# Tuning a nanobody against a phosphonate transporter

The target was a phosphonate transporter from Pseudomonadota, or possibly one domain of it: MSDVERDALPFGIVGFPADTTVQVYNATEARLSGLDRASVMGVPFFEAVAQCMNNFMVAQRFEEEPEIDDIVPYVLTLRMRPTKVRLRLLASPETARRYVLIER

The starting binder was a nanobody (VHH): QVQLVESGGGLVQAGGSLRLSCAASGFTSEIDFMAWYRQAPGKEREWVAAIIVVGGVTKYADSVKGRFTISRDNAKNTVYLQMNSLKPEDTAVYYCYVDSDDSYWGQGTQVTVSA

The site combined an early loop of the target, including Asp7 through Phe11, with a stretch of strands and loops carrying Arg88, Leu90, Arg97, Tyr99 and Glu103. The nanobody met it with both CDR and framework residues. Numbering is sequential along each chain and follows no antibody scheme.

However plausible they look, all structures and binding effects here were computed, not measured. Each step was compared with the parent sequence, the best design up to that point.

## Step 1: Y97L and S103D

Swapping Y97L and S103D together in CDR3 reduced predicted binding. The binder's Tyr97 had rested against target Asp7, while Ser103 only grazed target Glu5. The variant could not be placed reliably, so its contacts are unknown and neither swap can be singled out.

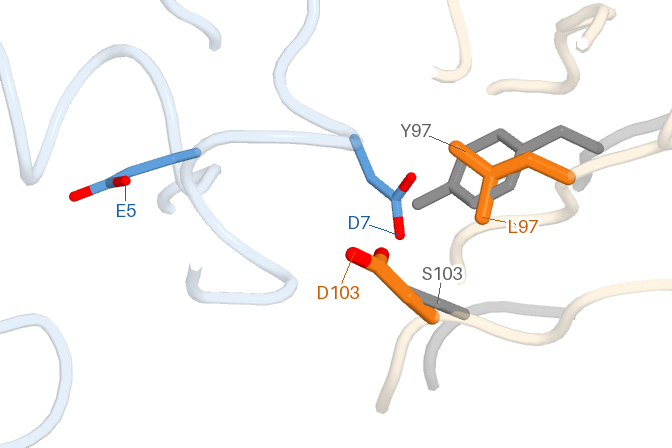
Y97L and S103D near target Glu5 and Asp7, with old side chains in gray, new ones in orange and target residues in blue. In every panel, a dashed line is a polar contact in that particular model; the discussion ignores those that don't recur across predictions.

## Step 2: D32E and F33Y

The CDR1 pair D32E and F33Y was predicted to be deleterious. Asp32 had formed a salt bridge with target Arg97 and a hydrogen bond to Tyr99, and Phe33 lay against target Leu9 and Ile13. A longer acid or a hydroxyl beside greasy residues might fit poorly, but the new pose was too uncertain to tell.

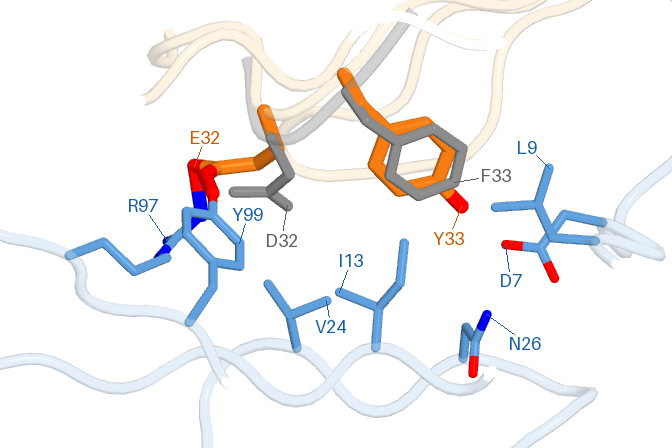
D32E and F33Y, with target residues including Leu9, Ile13, Arg97 and Tyr99.

## Step 3: V54I

V54I left predicted binding essentially unchanged. In CDR2, Val54 had nestled among target Leu90, Ala91, Thr95 and Tyr99. Isoleucine keeps that branched, hydrophobic character, though no dependable model showed where it sat.

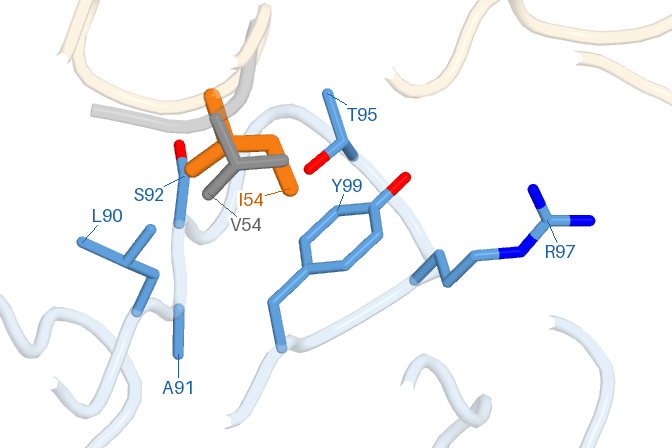
V54I among target Leu90, Ala91, Thr95 and Tyr99.

## Step 4: E30D

E30D was predicted to be neutral. Glu30 in CDR1 only brushed target Ala96 and Arg97, so shortening it probably risked little. The variant's placement was uncertain.

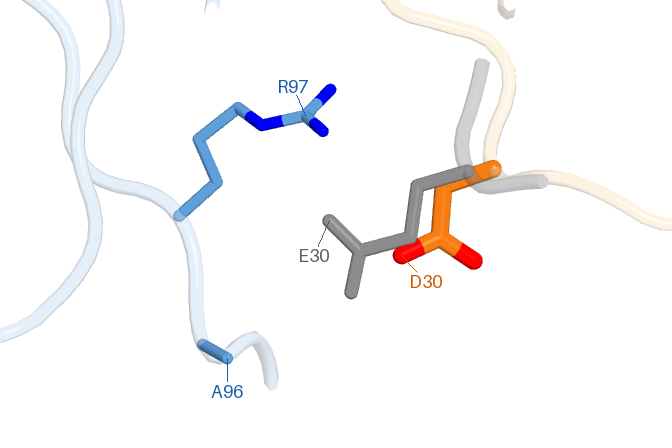
E30D beside target Ala96 and Arg97.

## Step 5: D99T and S103F

With D99T and S103F in CDR3, predicted binding was reduced. The binder's Asp99 and Ser103 had made only glancing contact with target Val24 and Glu5, respectively. Those contacts do not explain the loss, and the variant had no trustworthy pose.

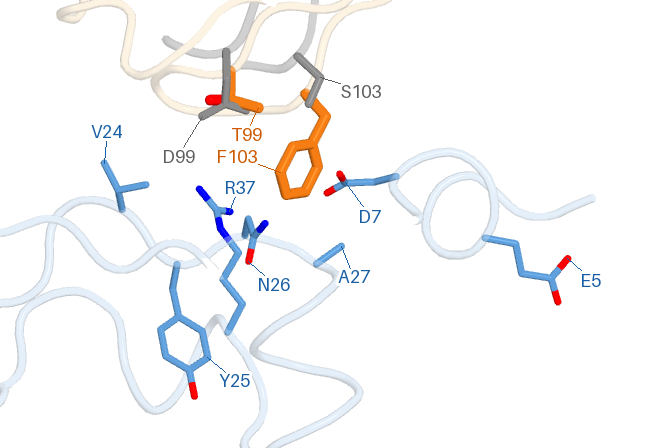
D99T and S103F, with target residues including Glu5, Val24 and Arg37.

## Step 6: S29G

Predicted binding was unchanged by S29G. Neither serine nor glycine at this CDR1 position kept a steady contact with the target.

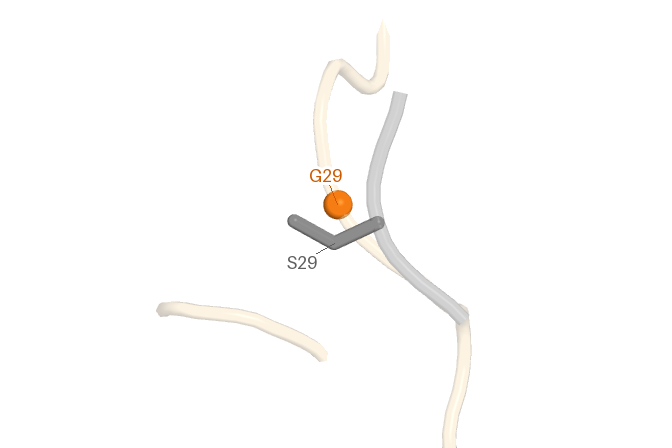
S29G, with no target residue close enough to draw.

## Step 7: D32N

D32N improved predicted binding and entered the parent sequence. The neutral amide gave up aspartate's salt bridge to target Arg97 and its hydrogen bond to Tyr99. Instead, Asn32 hydrogen-bonded to Arg97 and leaned on target Val24, while the binder's Glu30 took over the salt bridge. The arginine thus kept an acidic partner, and an uncharged residue may have sat more comfortably beside the valine.

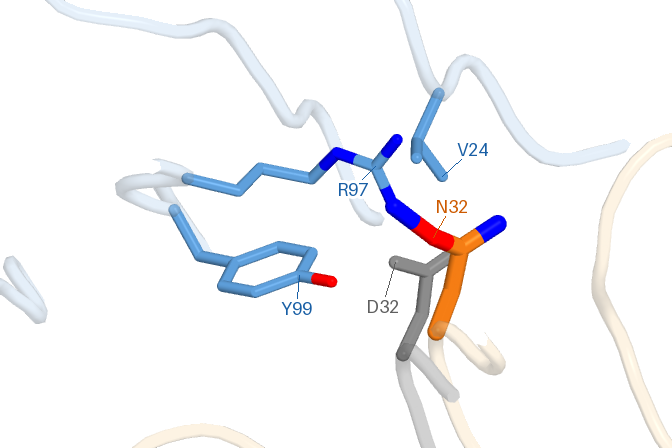
D32N with target Val24, Arg97 and Tyr99.

## Step 8: I52L and V54I

Together, I52L and V54I were predicted to be beneficial, and both were carried forward. Leu52 lay against target Tyr99, as Ile52 had. Val54 had touched only Tyr99 in this parent, whereas Ile54 also reached target Leu90, Ala91, Ser92 and Thr95.

Elsewhere, the binder's Asn32 gained a backbone hydrogen bond with target Tyr99, Phe33 met target Asn26, and Val57 lost touch with target Arg88. Fuller packing may have helped, but V54I alone had been neutral in an earlier parent, so neither swap can claim the gain.

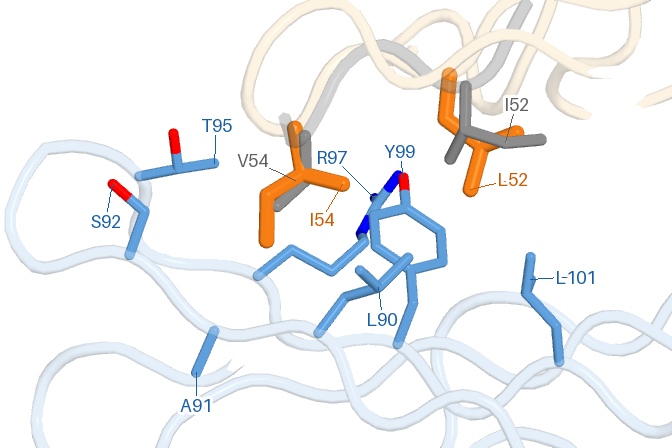
I52L and V54I, with target residues including Leu90, Thr95 and Tyr99.

## Step 9: I54A

I54A sharply reduced predicted binding. Isoleucine had spanned target Leu90, Ala91, Ser92, Thr95 and Tyr99, a surface that alanine's lone methyl could hardly cover. Lost packing is the likely cause, although no reliable pose emerged to confirm it.

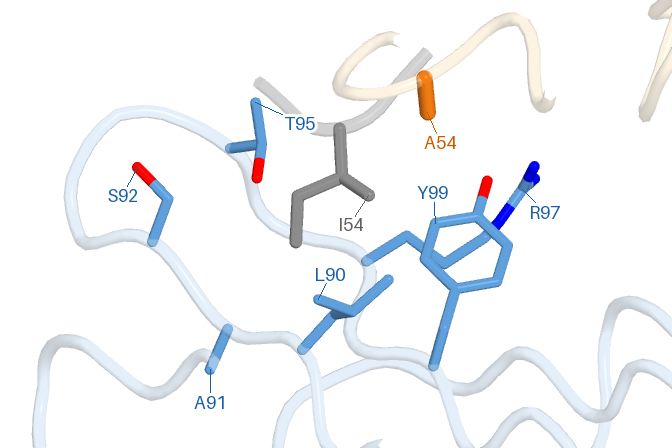
I54A facing target Leu90, Ala91, Ser92, Thr95 and Tyr99.

## Step 10: V57Y

V57Y greatly improved predicted binding and joined the parent sequence. Valine at this CDR2 position had touched target Leu90, and tyrosine reached both Leu90 and Tyr99. Its broad ring plausibly suited this mixed aliphatic and aromatic patch.

Neighboring contacts shifted too. The binder's Leu52 reached target Ile13, and Ile54 traded target Leu90 for Arg97 and gained a backbone hydrogen bond with Tyr99. Asn32 lost its hydrogen bonds to target Arg97 and Tyr99.

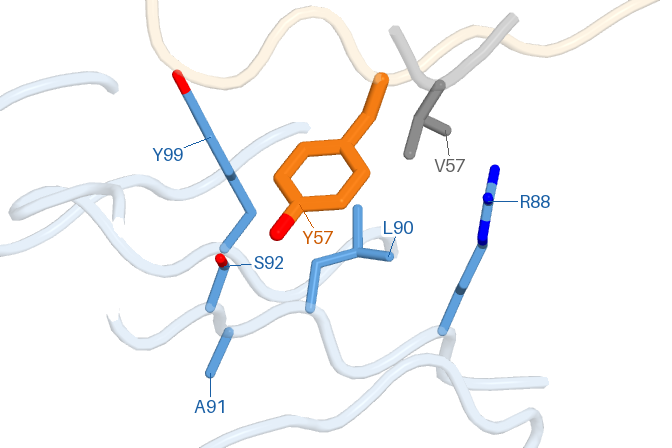
V57Y with target Arg88, Leu90, Ala91, Ser92 and Tyr99.

## Step 11: Y57M

Y57M was predicted to be strongly deleterious. The nanobody adopted a different pose, with Met57 against target Phe11 and Arg88 in place of Leu90 and Tyr99. A flexible chain apparently could not hold the arrangement that the ring had supported.

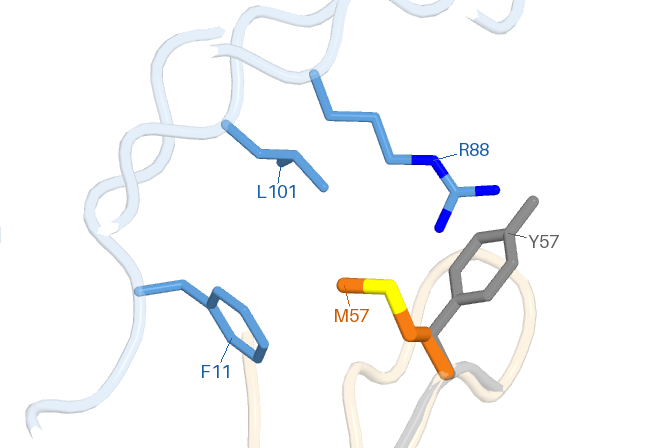
Y57M near target Phe11, Arg88 and Leu101, with the old binder laid onto the new pose.

## Step 12: Y57L

Predicted binding was heavily reduced by Y57L. Leucine kept target Leu90 but missed Tyr99. The binder's Phe33 and Tyr37 also stopped packing against target Asp7, and Leu52 left target Ile13. Hydrophobicity alone seemed insufficient at position 57, where valine, methionine and leucine all fell short of tyrosine.

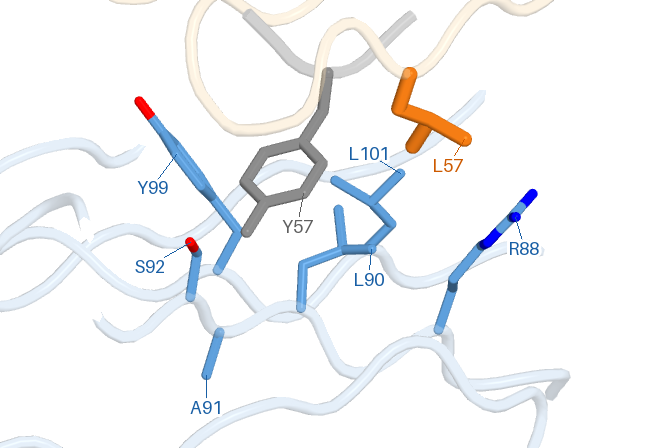
Y57L, with target residues including Arg88, Leu90 and Tyr99.

## Step 13: Y97F

Y97F was neutral for predicted binding, and the parent kept its tyrosine. Both rings rested against target Asp7, suggesting that the hydroxyl contributed little.

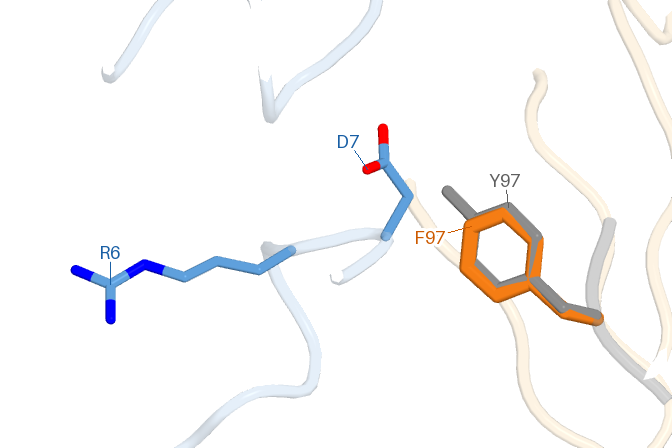
Y97F beside target Arg6 and Asp7.

## Step 14: E30D

In this parent, E30D again left predicted binding unchanged. Glu30 now had a salt bridge with target Arg97, and the shorter Asp30 made no lasting target contact. The bridge was apparently dispensable, perhaps because water competes well for such charges.

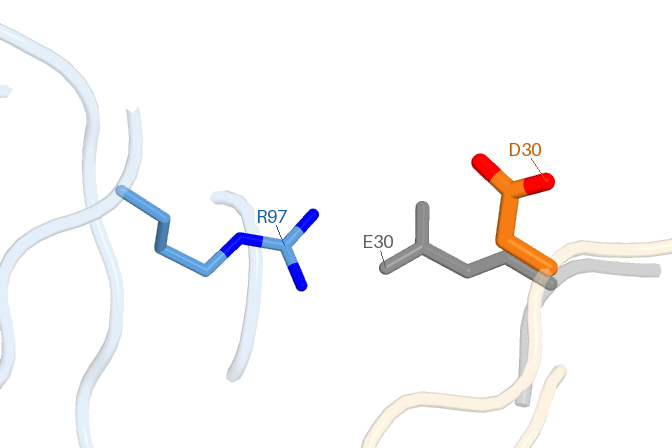
E30D near target Arg97.

## Step 15: Y57H and S103D

Combining Y57H with S103D reduced predicted binding. Histidine still met target Leu90 and Tyr99, but the binder's Thr58 lost its backbone hydrogen bond with target Arg88. Ser103 had skimmed target Val4 through Asp7, whereas Asp103 pressed against Arg6 and brought its negative charge close to Asp7. The smaller, more polar ring, charge repulsion or both could account for the drop.

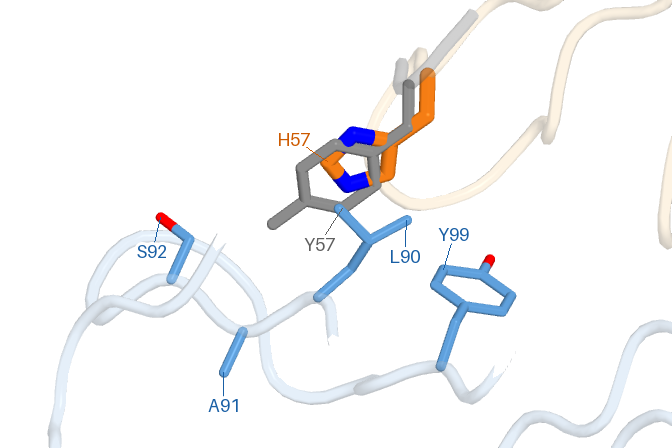
Y57H with target Leu90, Ala91, Ser92 and Tyr99.

## Step 16: I54E

I54E was predicted to be deleterious. Isoleucine had lain along target Arg97, with a backbone hydrogen bond to Tyr99. Glutamate touched Thr95 and Arg97 and hydrogen-bonded to Tyr99 and the backbone of Ala96 and Arg97.

Elsewhere, the binder's Tyr57 gained a hydrogen bond to target Arg88 but lost its packing with Tyr99. Phe33 left target Asp7, and Tyr37 shifted its hydrogen bonding from the backbone of Asp7 to that of Ala8 and Leu9. The new polar contacts may not have repaid the lost packing and the cost of stripping water from a charge.

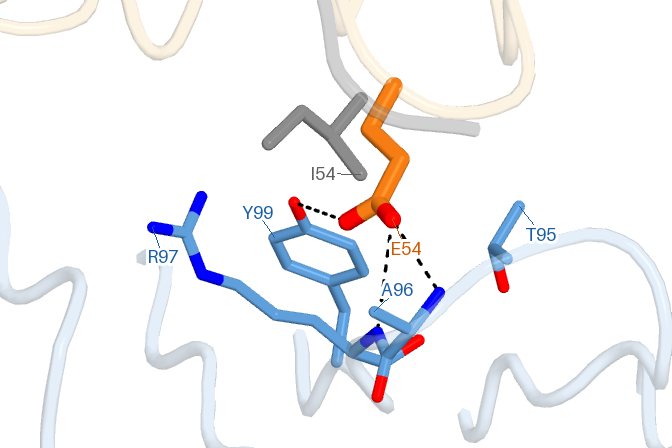
I54E with target Thr95, Ala96, Arg97 and Tyr99.

## Step 17: I54F and S103G

I54F paired with S103G reduced predicted binding by a wide margin. Phe54 stayed against target Arg97 but lost the backbone hydrogen bond with Tyr99, and Gly103 only grazed target Arg6. The binder's Asp99 switched its salt bridge from target Arg37 to Arg6, which the binder's Tyr97 now also touched. The ring may have been too bulky, or glycine may have loosened CDR3, but the two effects cannot be separated.

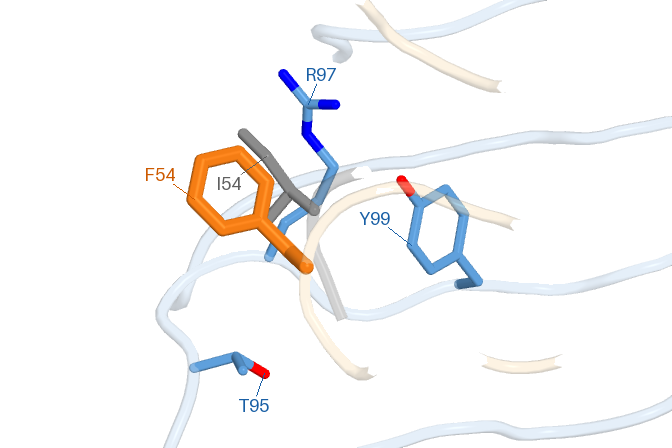
I54F with target Thr95, Arg97 and Tyr99.

## What this target wants from a binder

The best design came from step 10 and carried D32N, I52L, V54I and V57Y: QVQLVESGGGLVQAGGSLRLSCAASGFTSEINFMAWYRQAPGKEREWVAAILVIGGYTKYADSVKGRFTISRDNAKNTVYLQMNSLKPEDTAVYYCYVDSDDSYWGQGTQVTVSA

Its predicted binding was greatly improved over the start, and its interface was modelled with confidence.

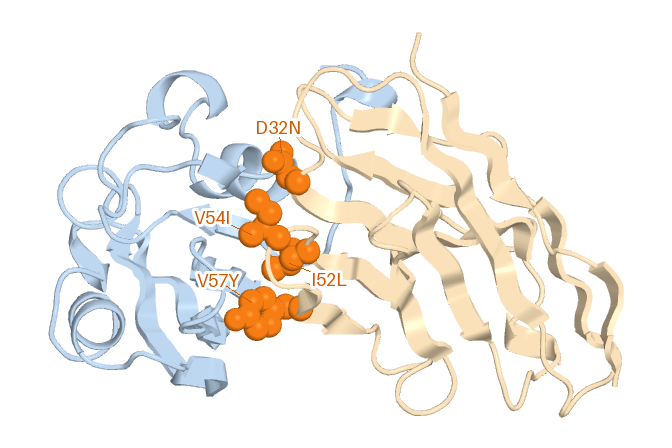
The final complex, with the target in pale blue, the binder in pale orange and changed side chains as orange spheres.

The predictions favor a closely packed CDR2 around target Tyr99. That means tyrosine at binder position 57, spanning target Leu90 and Tyr99, and a medium-sized, branched hydrophobic residue at 54, ideally isoleucine paired with Leu52. In CDR1, they favor neutral asparagine over aspartate at 32, beside target Val24. Either acid was tolerated at 30, as was either phenylalanine or tyrosine at 97.

The rest of the modelled interface was never varied in isolation. The binder's Phe33 and Trp47 covered the hydrophobic stretch from target Leu9 to Ile13, and Tyr37 and Thr58 made hydrogen bonds involving the backbone with target Asp7 and Arg88, respectively. The binder's Lys59 and Asp99 formed salt bridges with target Glu103 and Arg37.

The predictions argue against alanine or glutamate at 54 and aliphatic side chains at 57. Phenylalanine at 54, histidine at 57 and replacements for Ser103 are also suspect, though each appeared only alongside another swap.